# Varying a nanobody against the sulfur carrier protein ThiS

The nanobody covers a surface of the bacterial sulfur carrier protein ThiS where a strand runs beside a short helix. Leucine and valine side chains lie between the two, bordered by glutamates, arginines and a histidine.

Target sequence: MPTPLGRQCETMKVIIRNPRRQELEVHGRRRVADLLRELGLNPESHVVIRGDDLLTSDEWLQETDTVEVVSAISGGQG

Starting binder: AVQLQASGGGFVQPGGSLRLSCAASGFTDSIKGMGWFRQAPGKEREFVSAIGGSGGSTYYADSVKGRFTISRDNSKNTVYLQMNSLRAEDTATYYCAANPRPGLVQTSDYDYWGQGTQVTVSS

Folding the sequences together gives this model.
């Protein structure tokens, strides 16, 4: 029986550019807004992109998704 | 009083394995997540892995994916970090942290910190 690459074939990859570029392996489905809060990012100032799609804050993310988190507002940075 | 006790560190050869444990006491009702960070000499403290409260969500830095596994026991007051295929660059002090809030991946998200346990990977 061939073993898949990685421990589970289906884990979400999350790419964050700010404050530093991080790539994360994330397990468990959740909404976009919940992901952002769990990353310590403000849902009002960040957006999540899946492929060519900009996702809304109430949209569900699946464990098979690859998404990028980018800042939507450049201001108020401490 | 809130206390976090990290243990399981040690000296290991490259390719070896260690299992870290973090036992939490004093906040059984409100832990939203627990995580591991590490700091090597001359470097900034960096995120390693975290596990969320109710959803069981797990997070891994890209540098450790596929090699490290975070888990929580049935009590949810103890988390483990199984570290396999260890490399010299994994050498660091590993800190356990706990958070009553939603954020899991930044040092600023965590209010409570353990004293750390040393992991040294050397040939």
């Amino acid at each position: 029986m061939p073993t898949p690459l990685g421990r589970q074939c289906e884990t979400m990859k999350v790419i964050i550019r700010n404050p530093r570029r991080q790539e994360l392996e994330v397990h468990g489905r959740r909404r976009v807004a919940d992901l952002l809060r769990e990353l310590g990012l403000n849902p009002e100032s960040h957006v999540v992109i899946r492929g060519d799609d900009l996702l809304t804050s109430d949209e569900w993310l699946q464990e098979t998704d690859t998404v990028e988190v980018v800042s939507a507002i450049s201001g108020g940075q401490g | 009083a809130v206390q976090l006790q990290a243990s399981g560190g040690g000296f290991v050869q490259p390719g070896g394995s260690l299992r870290l444990s973090c036992a939490a006491s004093g906040f059984t009702d409100s832990i939203k997540g627990m995580g591991w960070f590490r700091q090597a000499p001359g470097k900034e403290r960096e995120f390693v892995s975290a596990i969320g409260g109710s959803g069981g969500s797990t997070y891994y830095a890209d540098s450790v994916k596929g090699r490290f596994t975070i888990s929580r026991d049935n009590s949810k007051n103890t988390v483990y970090l199984q570290m396999n295929s260890l490399r010299a660059e994994d050498t660091a002090t590993y800190y356990c942290a706990a958070n009553p809030r939603p954020g899991l991946v930044q040092t600023s998200d965590y209010d409570y910190w353990g004293q750390g346990t040393q992991v040294t990977v050397s040939s």

All structures and effects on binding described here are computed predictions, not laboratory measurements. Residues are numbered sequentially along each chain, without an antibody numbering scheme.

At the start, binder residues T58, Y60 and D62 form backbone hydrogen bonds with H27, E25 and E23 of the target strand, while the CDR2 and CDR3 loops reach the helix. Each variant is compared with its parent, the best design so far.

## P100T

The predicted binding outlook for P100T is positive. Neither proline nor threonine at this CDR3 position keeps a steady contact with the target. Elsewhere, binder V105 gains a backbone hydrogen bond to target Q22, while binder Y59 and P102 lose contacts with target R30 and R37, respectively. Removing a rigid proline may let the loop settle differently, though the contacts give no clear explanation. This variant becomes the parent.

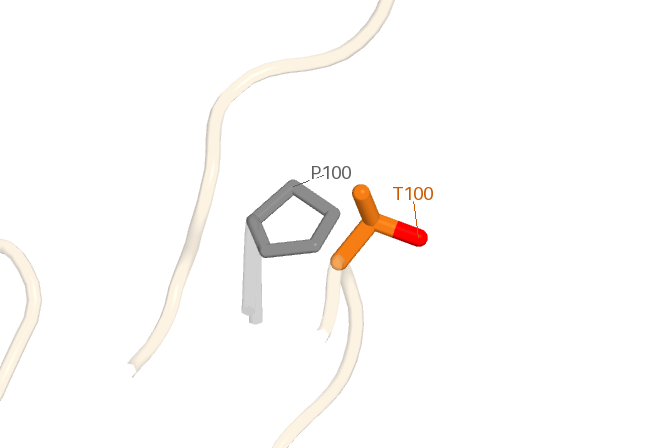
P100T, with the old side chain gray and the new one orange; target residues, otherwise blue, are too distant to appear. The close-ups each come from a single predicted structure, whose polar contacts are dashed; the text follows the consensus of the predictions, so the two can differ.

## T58I

Binding after T58I is predicted to be much stronger. This CDR2 residue keeps its backbone hydrogen bond with target H27, and isoleucine also rests against the histidine, which the parent's threonine does not. A larger nonpolar surface probably covers the ring better, and its branched shape suits strand pairing. The change is carried forward.

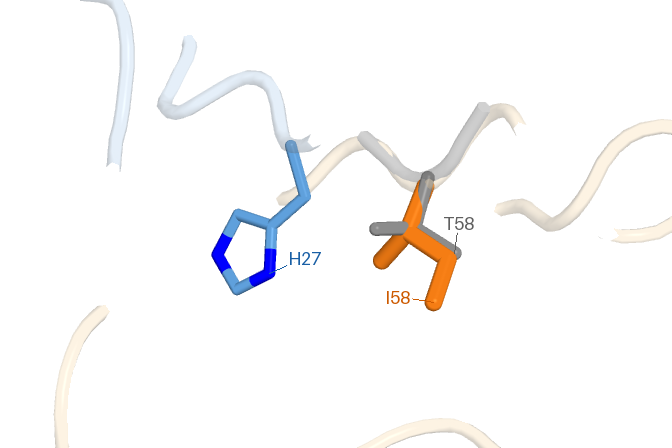
T58I beside target H27.

## S57D and G103N

The binder is altered by S57D and G103N, and its predicted grip is greatly loosened. In the parent, both positions hydrogen-bond to target E38, G103 doing so backbone to backbone. The variant cannot be placed reliably on the target, so its contacts are unknown. Aspartate may repel E38, or asparagine may crowd the helix, but neither change is tested alone. Both are dropped.

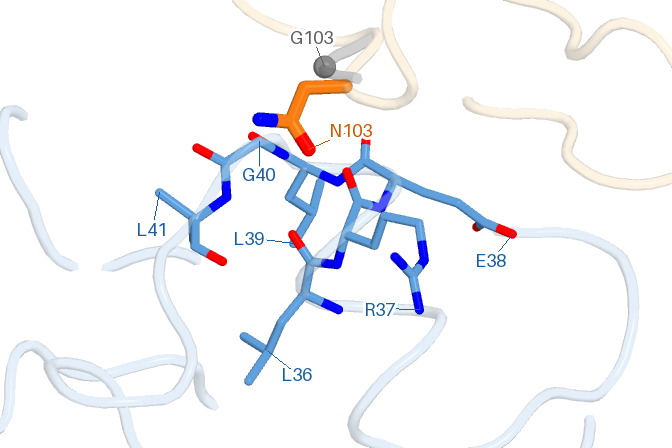
G103N laid onto the parent's pose, near target residues L36 through L41.

## S57Y

According to the prediction, S57Y makes the binder much worse at holding the target. Serine's hydrogen bond to target E38 gives way to tyrosine lying against R30 and E38, and binder Y59 gains a hydrogen bond to R30. A small polar group seems to suit this charged rim better than a bulky ring, despite the added contacts. S57 stays.

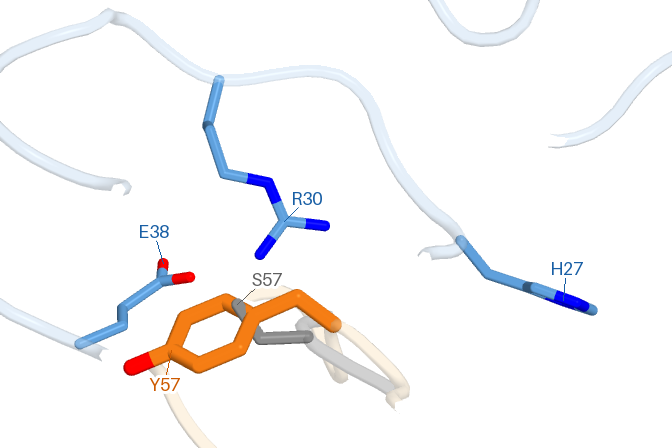
S57Y with target H27, R30 and E38.

## Y59F

With Y59F, the binder is likely on par with the parent. Either ring at this CDR2 position nestles against target V26, L35, E38 and L39, but phenylalanine lacks the hydroxyl that bonds to E38. That bond apparently adds little, perhaps because water can replace it. The parent keeps tyrosine.

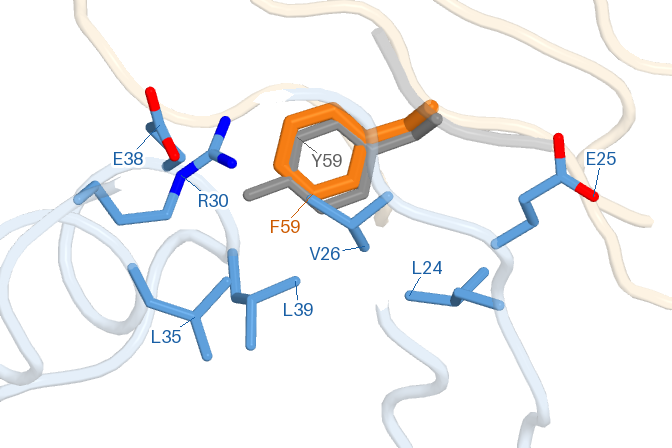
Y59F among target residues including V26, L35, E38 and L39.

## P102Q and G103M

For P102Q with G103M, the predicted binding outlook is negative. In CDR3, proline's packing against target R37 becomes a glancing contact of glutamine with R37 and E38. Methionine meets target G40 but lacks glycine's backbone bond with E38, and binder Q106 loses the hydrogen bond it makes to target Q22 in the parent. Either change could unsettle the loop, and neither is kept.

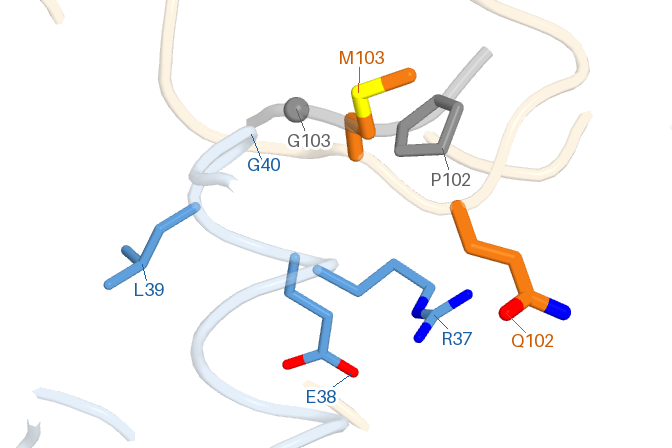
P102Q and G103M beside target R37, E38, L39 and G40.

## G103W

Binding after G103W is computed to be much weaker. Tryptophan leans on target R37 and G40, but the backbone bond with E38 disappears, as does the link from binder Q106 to target Q22. Glycine, having no side chain, probably lets the loop approach the helix end in a way that extra packing cannot replace. G103 stays.

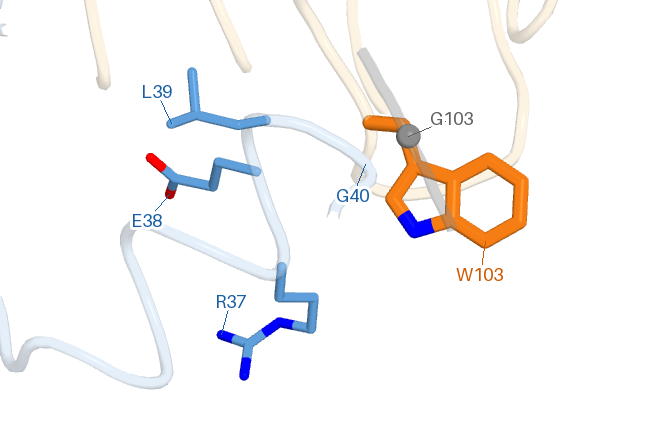
G103W beside target R37, E38, L39 and G40.

## Y59F and P102E

Y59F and P102E together alter the binder, and its modelled grip is tightened. Phenylalanine again keeps the ring's packing and gives up the bond to target E38. Glutamate lies against target R37, as proline does. Because Y59F alone is neutral on this parent, P102E is the likelier source of the gain. Its negative charge should suit the arginine, although no salt bridge appears. Both changes pass into the new parent.

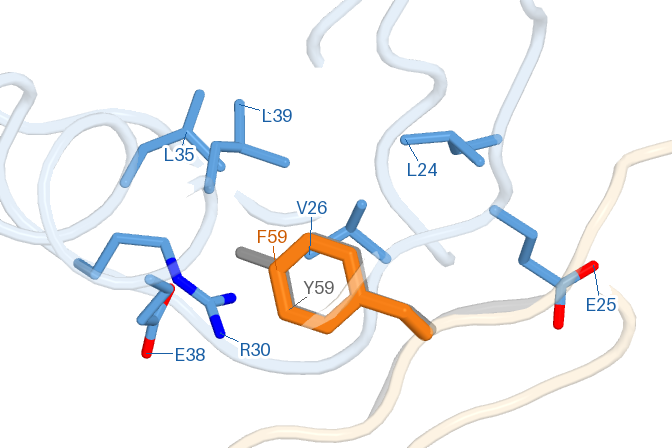
The Y59F change of this pair, with target residues including V26, L35, E38 and L39.

## I58Y and L104H

The prediction is that I58Y and L104H make the binder worse at holding the target. Both positions keep their backbone bonds and packing, 58 with target H27 and 104 with target E38. New hydrogen bonds join binder Y58, S57 and G103 to target H27, R30 and R37, respectively, but binder F59 loses contact with target L35. The added polar contacts may not repay the lost nonpolar fit, though the two changes cannot be separated. The parent stands.

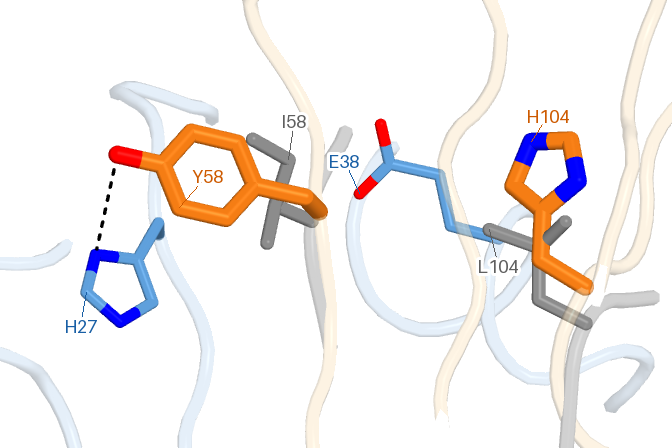
I58Y and L104H with target H27 and E38.

## F59V

F59V is expected to give a far poorer binder than the parent. Phenylalanine spans from V26 on the target strand to L35, E38 and L39 on the helix, whereas valine reaches only the strand's L24 and V26. Being nonpolar is apparently not enough without the size to bridge both elements. F59 stays.

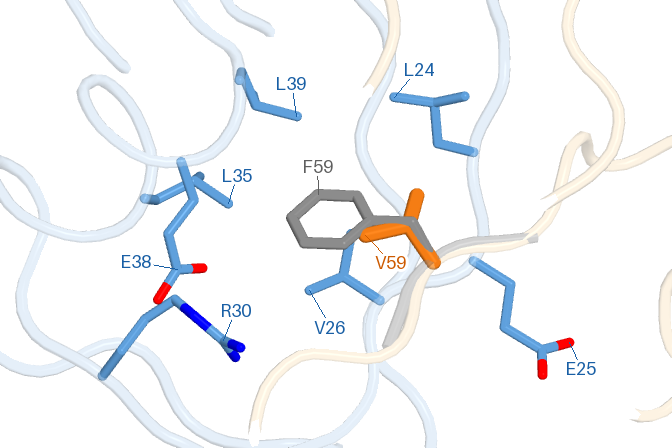
F59V with target residues including L24, V26, L35 and L39.

## G56L and D109K

The computed outlook for binding with G56L and D109K is negative. Position 56 in CDR2 only brushes the target, at H27 and R30 before and at H27 and G28 after. In CDR3, aspartate grazes target L39, while lysine lies against G40 and bonds to its backbone. Binder Q106 trades its bond with target Q22 for one to the L39 backbone. This rearrangement may be costly, but the pair does not show which change is responsible. Both are dropped.

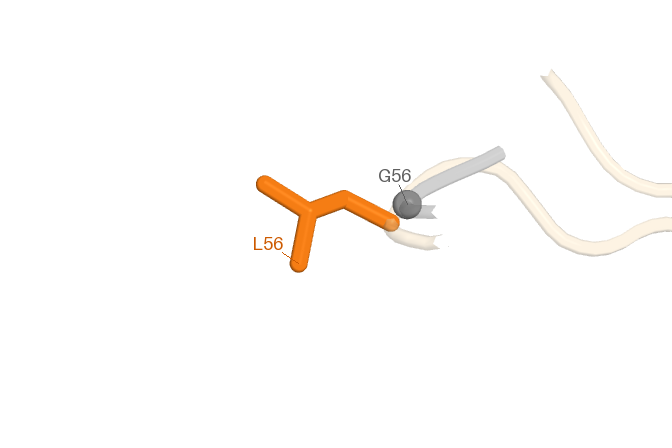
G56L, with no target residue near enough to draw.

## F59Y

Predicted binding after F59Y is about the same. The restored hydroxyl bonds to target E38, and the ring keeps its contacts with V26, L35, E38 and L39. The two rings again appear interchangeable, which supports crediting the earlier paired gain to P102E. The parent keeps phenylalanine.

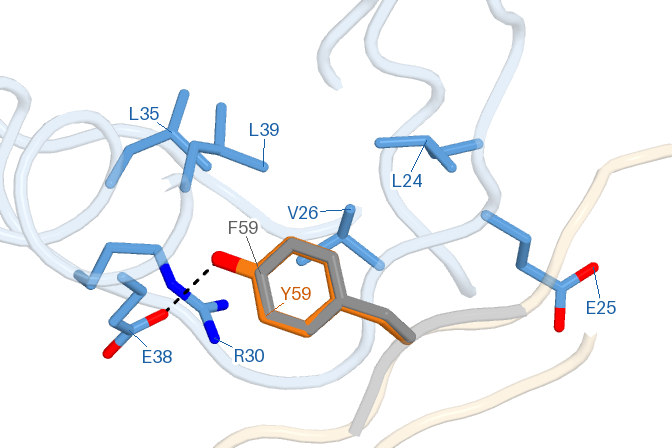
F59Y among target residues including V26, L35, E38 and L39.

## V105H

When the binder is altered by V105H, its predicted grip is greatly loosened. Valine in CDR3 sits against target L24 and L39. Histidine keeps these contacts, extends to I16 and Q22, and forms hydrogen bonds with Q22 and the L39 backbone. Binder F59 also reaches target L24, but binder Q106 loses its bond to Q22. A larger, polar ring probably fits poorly among these leucines, however many neighbours it touches. V105 stays.

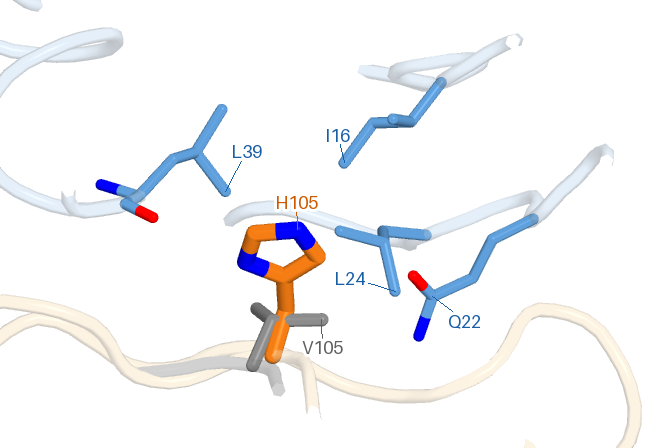
V105H with target I16, Q22, L24 and L39.

## V105Y

According to the prediction, V105Y leaves the binder much worse at holding the target. Tyrosine retains valine's contacts with target L24 and L39, adds I16 and bonds to the N18 backbone. Binder Q106 again loses its bond to target Q22. The similar result with two different rings suggests that bulk here displaces the neighbouring part of the loop. Valine is retained.

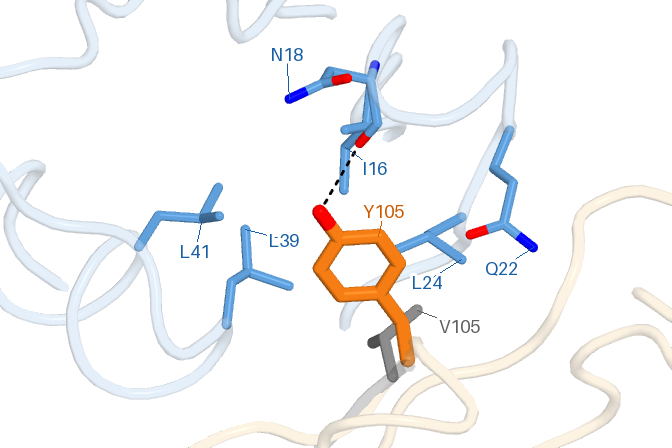
V105Y with target residues including I16, N18, L24 and L39.

## D109L

With D109L, the design is predicted to be a far poorer binder than the parent. A faint contact with target L39 becomes an equally faint one with G40, which hardly explains so large an effect. Binder Q106 also loses its bond to target Q22, so aspartate may help to hold CDR3 in shape. D109 stays.

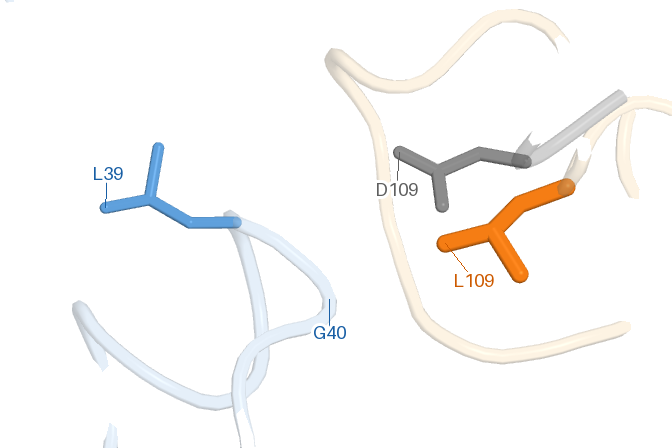
D109L near target L39 and G40.

## G56E

The predicted binding outlook for G56E is neutral. Glycine skims target H27 and R30, and glutamate skims H27 and G28, while binder S57 gains a hydrogen bond to R30. The position probably lies too near the edge of the interface for the new charge to matter. The parent is unchanged.

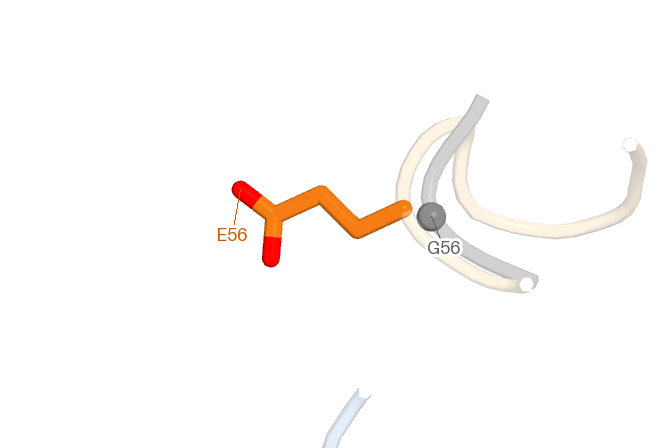
G56E, with no target residue close enough to show.

## F59N

Binding after F59N is predicted to be much weaker. Phenylalanine's fit against target V26, L35, E38 and L39 gives way to a complex too uncertain for its contacts to be read. Small, polar asparagine presumably offers neither the reach nor the nonpolar surface that this patch requires. F59 stays.

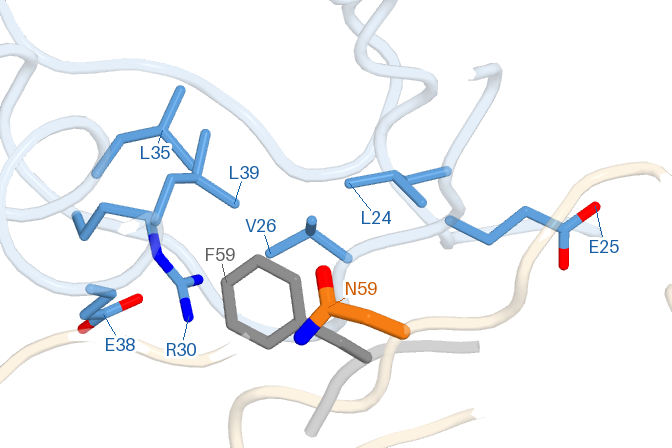
F59N with target residues including V26, L35, E38 and L39.

## What ThiS wants from a binder

The best design overall carries T58I, Y59F, P100T and P102E. It is predicted to bind far better than the start, and its interface is modelled with confidence.

Final binder: AVQLQASGGGFVQPGGSLRLSCAASGFTDSIKGMGWFRQAPGKEREFVSAIGGSGGSIFYADSVKGRFTISRDNSKNTVYLQMNSLRAEDTATYYCAANTREGLVQTSDYDYWGQGTQVTVSS

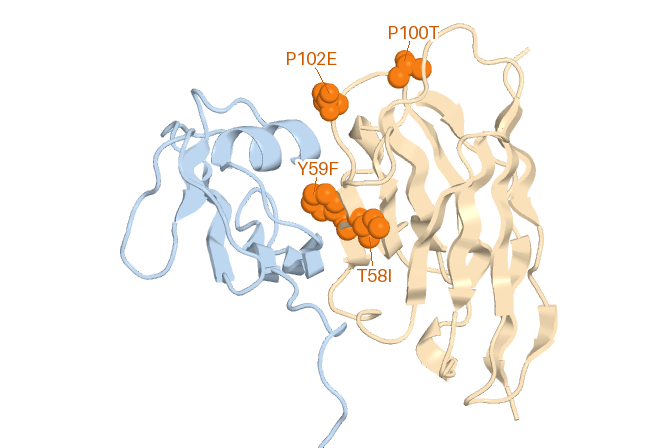
The final complex, with ThiS pale blue, the binder pale orange and the side chains changed from the start as orange spheres.

The predictions favor a binder that pairs its backbone with the target strand through positions 58, 60 and 62, and with target E38 through CDR3. On this frame, they favor nonpolar isoleucine at 58 against target H27, and phenylalanine or tyrosine at 59 to bridge strand and helix. Compact valine at 105 suits target L24 and L39, small polar serine at 57 suits E38, and glutamate at 102 suits R37. Threonine is preferred to proline at 100, probably for the sake of loop shape. Framework residues E44 and F47 meet target R20 and L24, but their importance is untested.

The predictions disfavor small side chains at 59, rings at 57 or 105, and the replacements tried for G103 and D109. Many poorer variants lose the bond between binder Q106 and target Q22, often while gaining other contacts, so preserving the fit of CDR3 appears to matter more than enlarging the interface.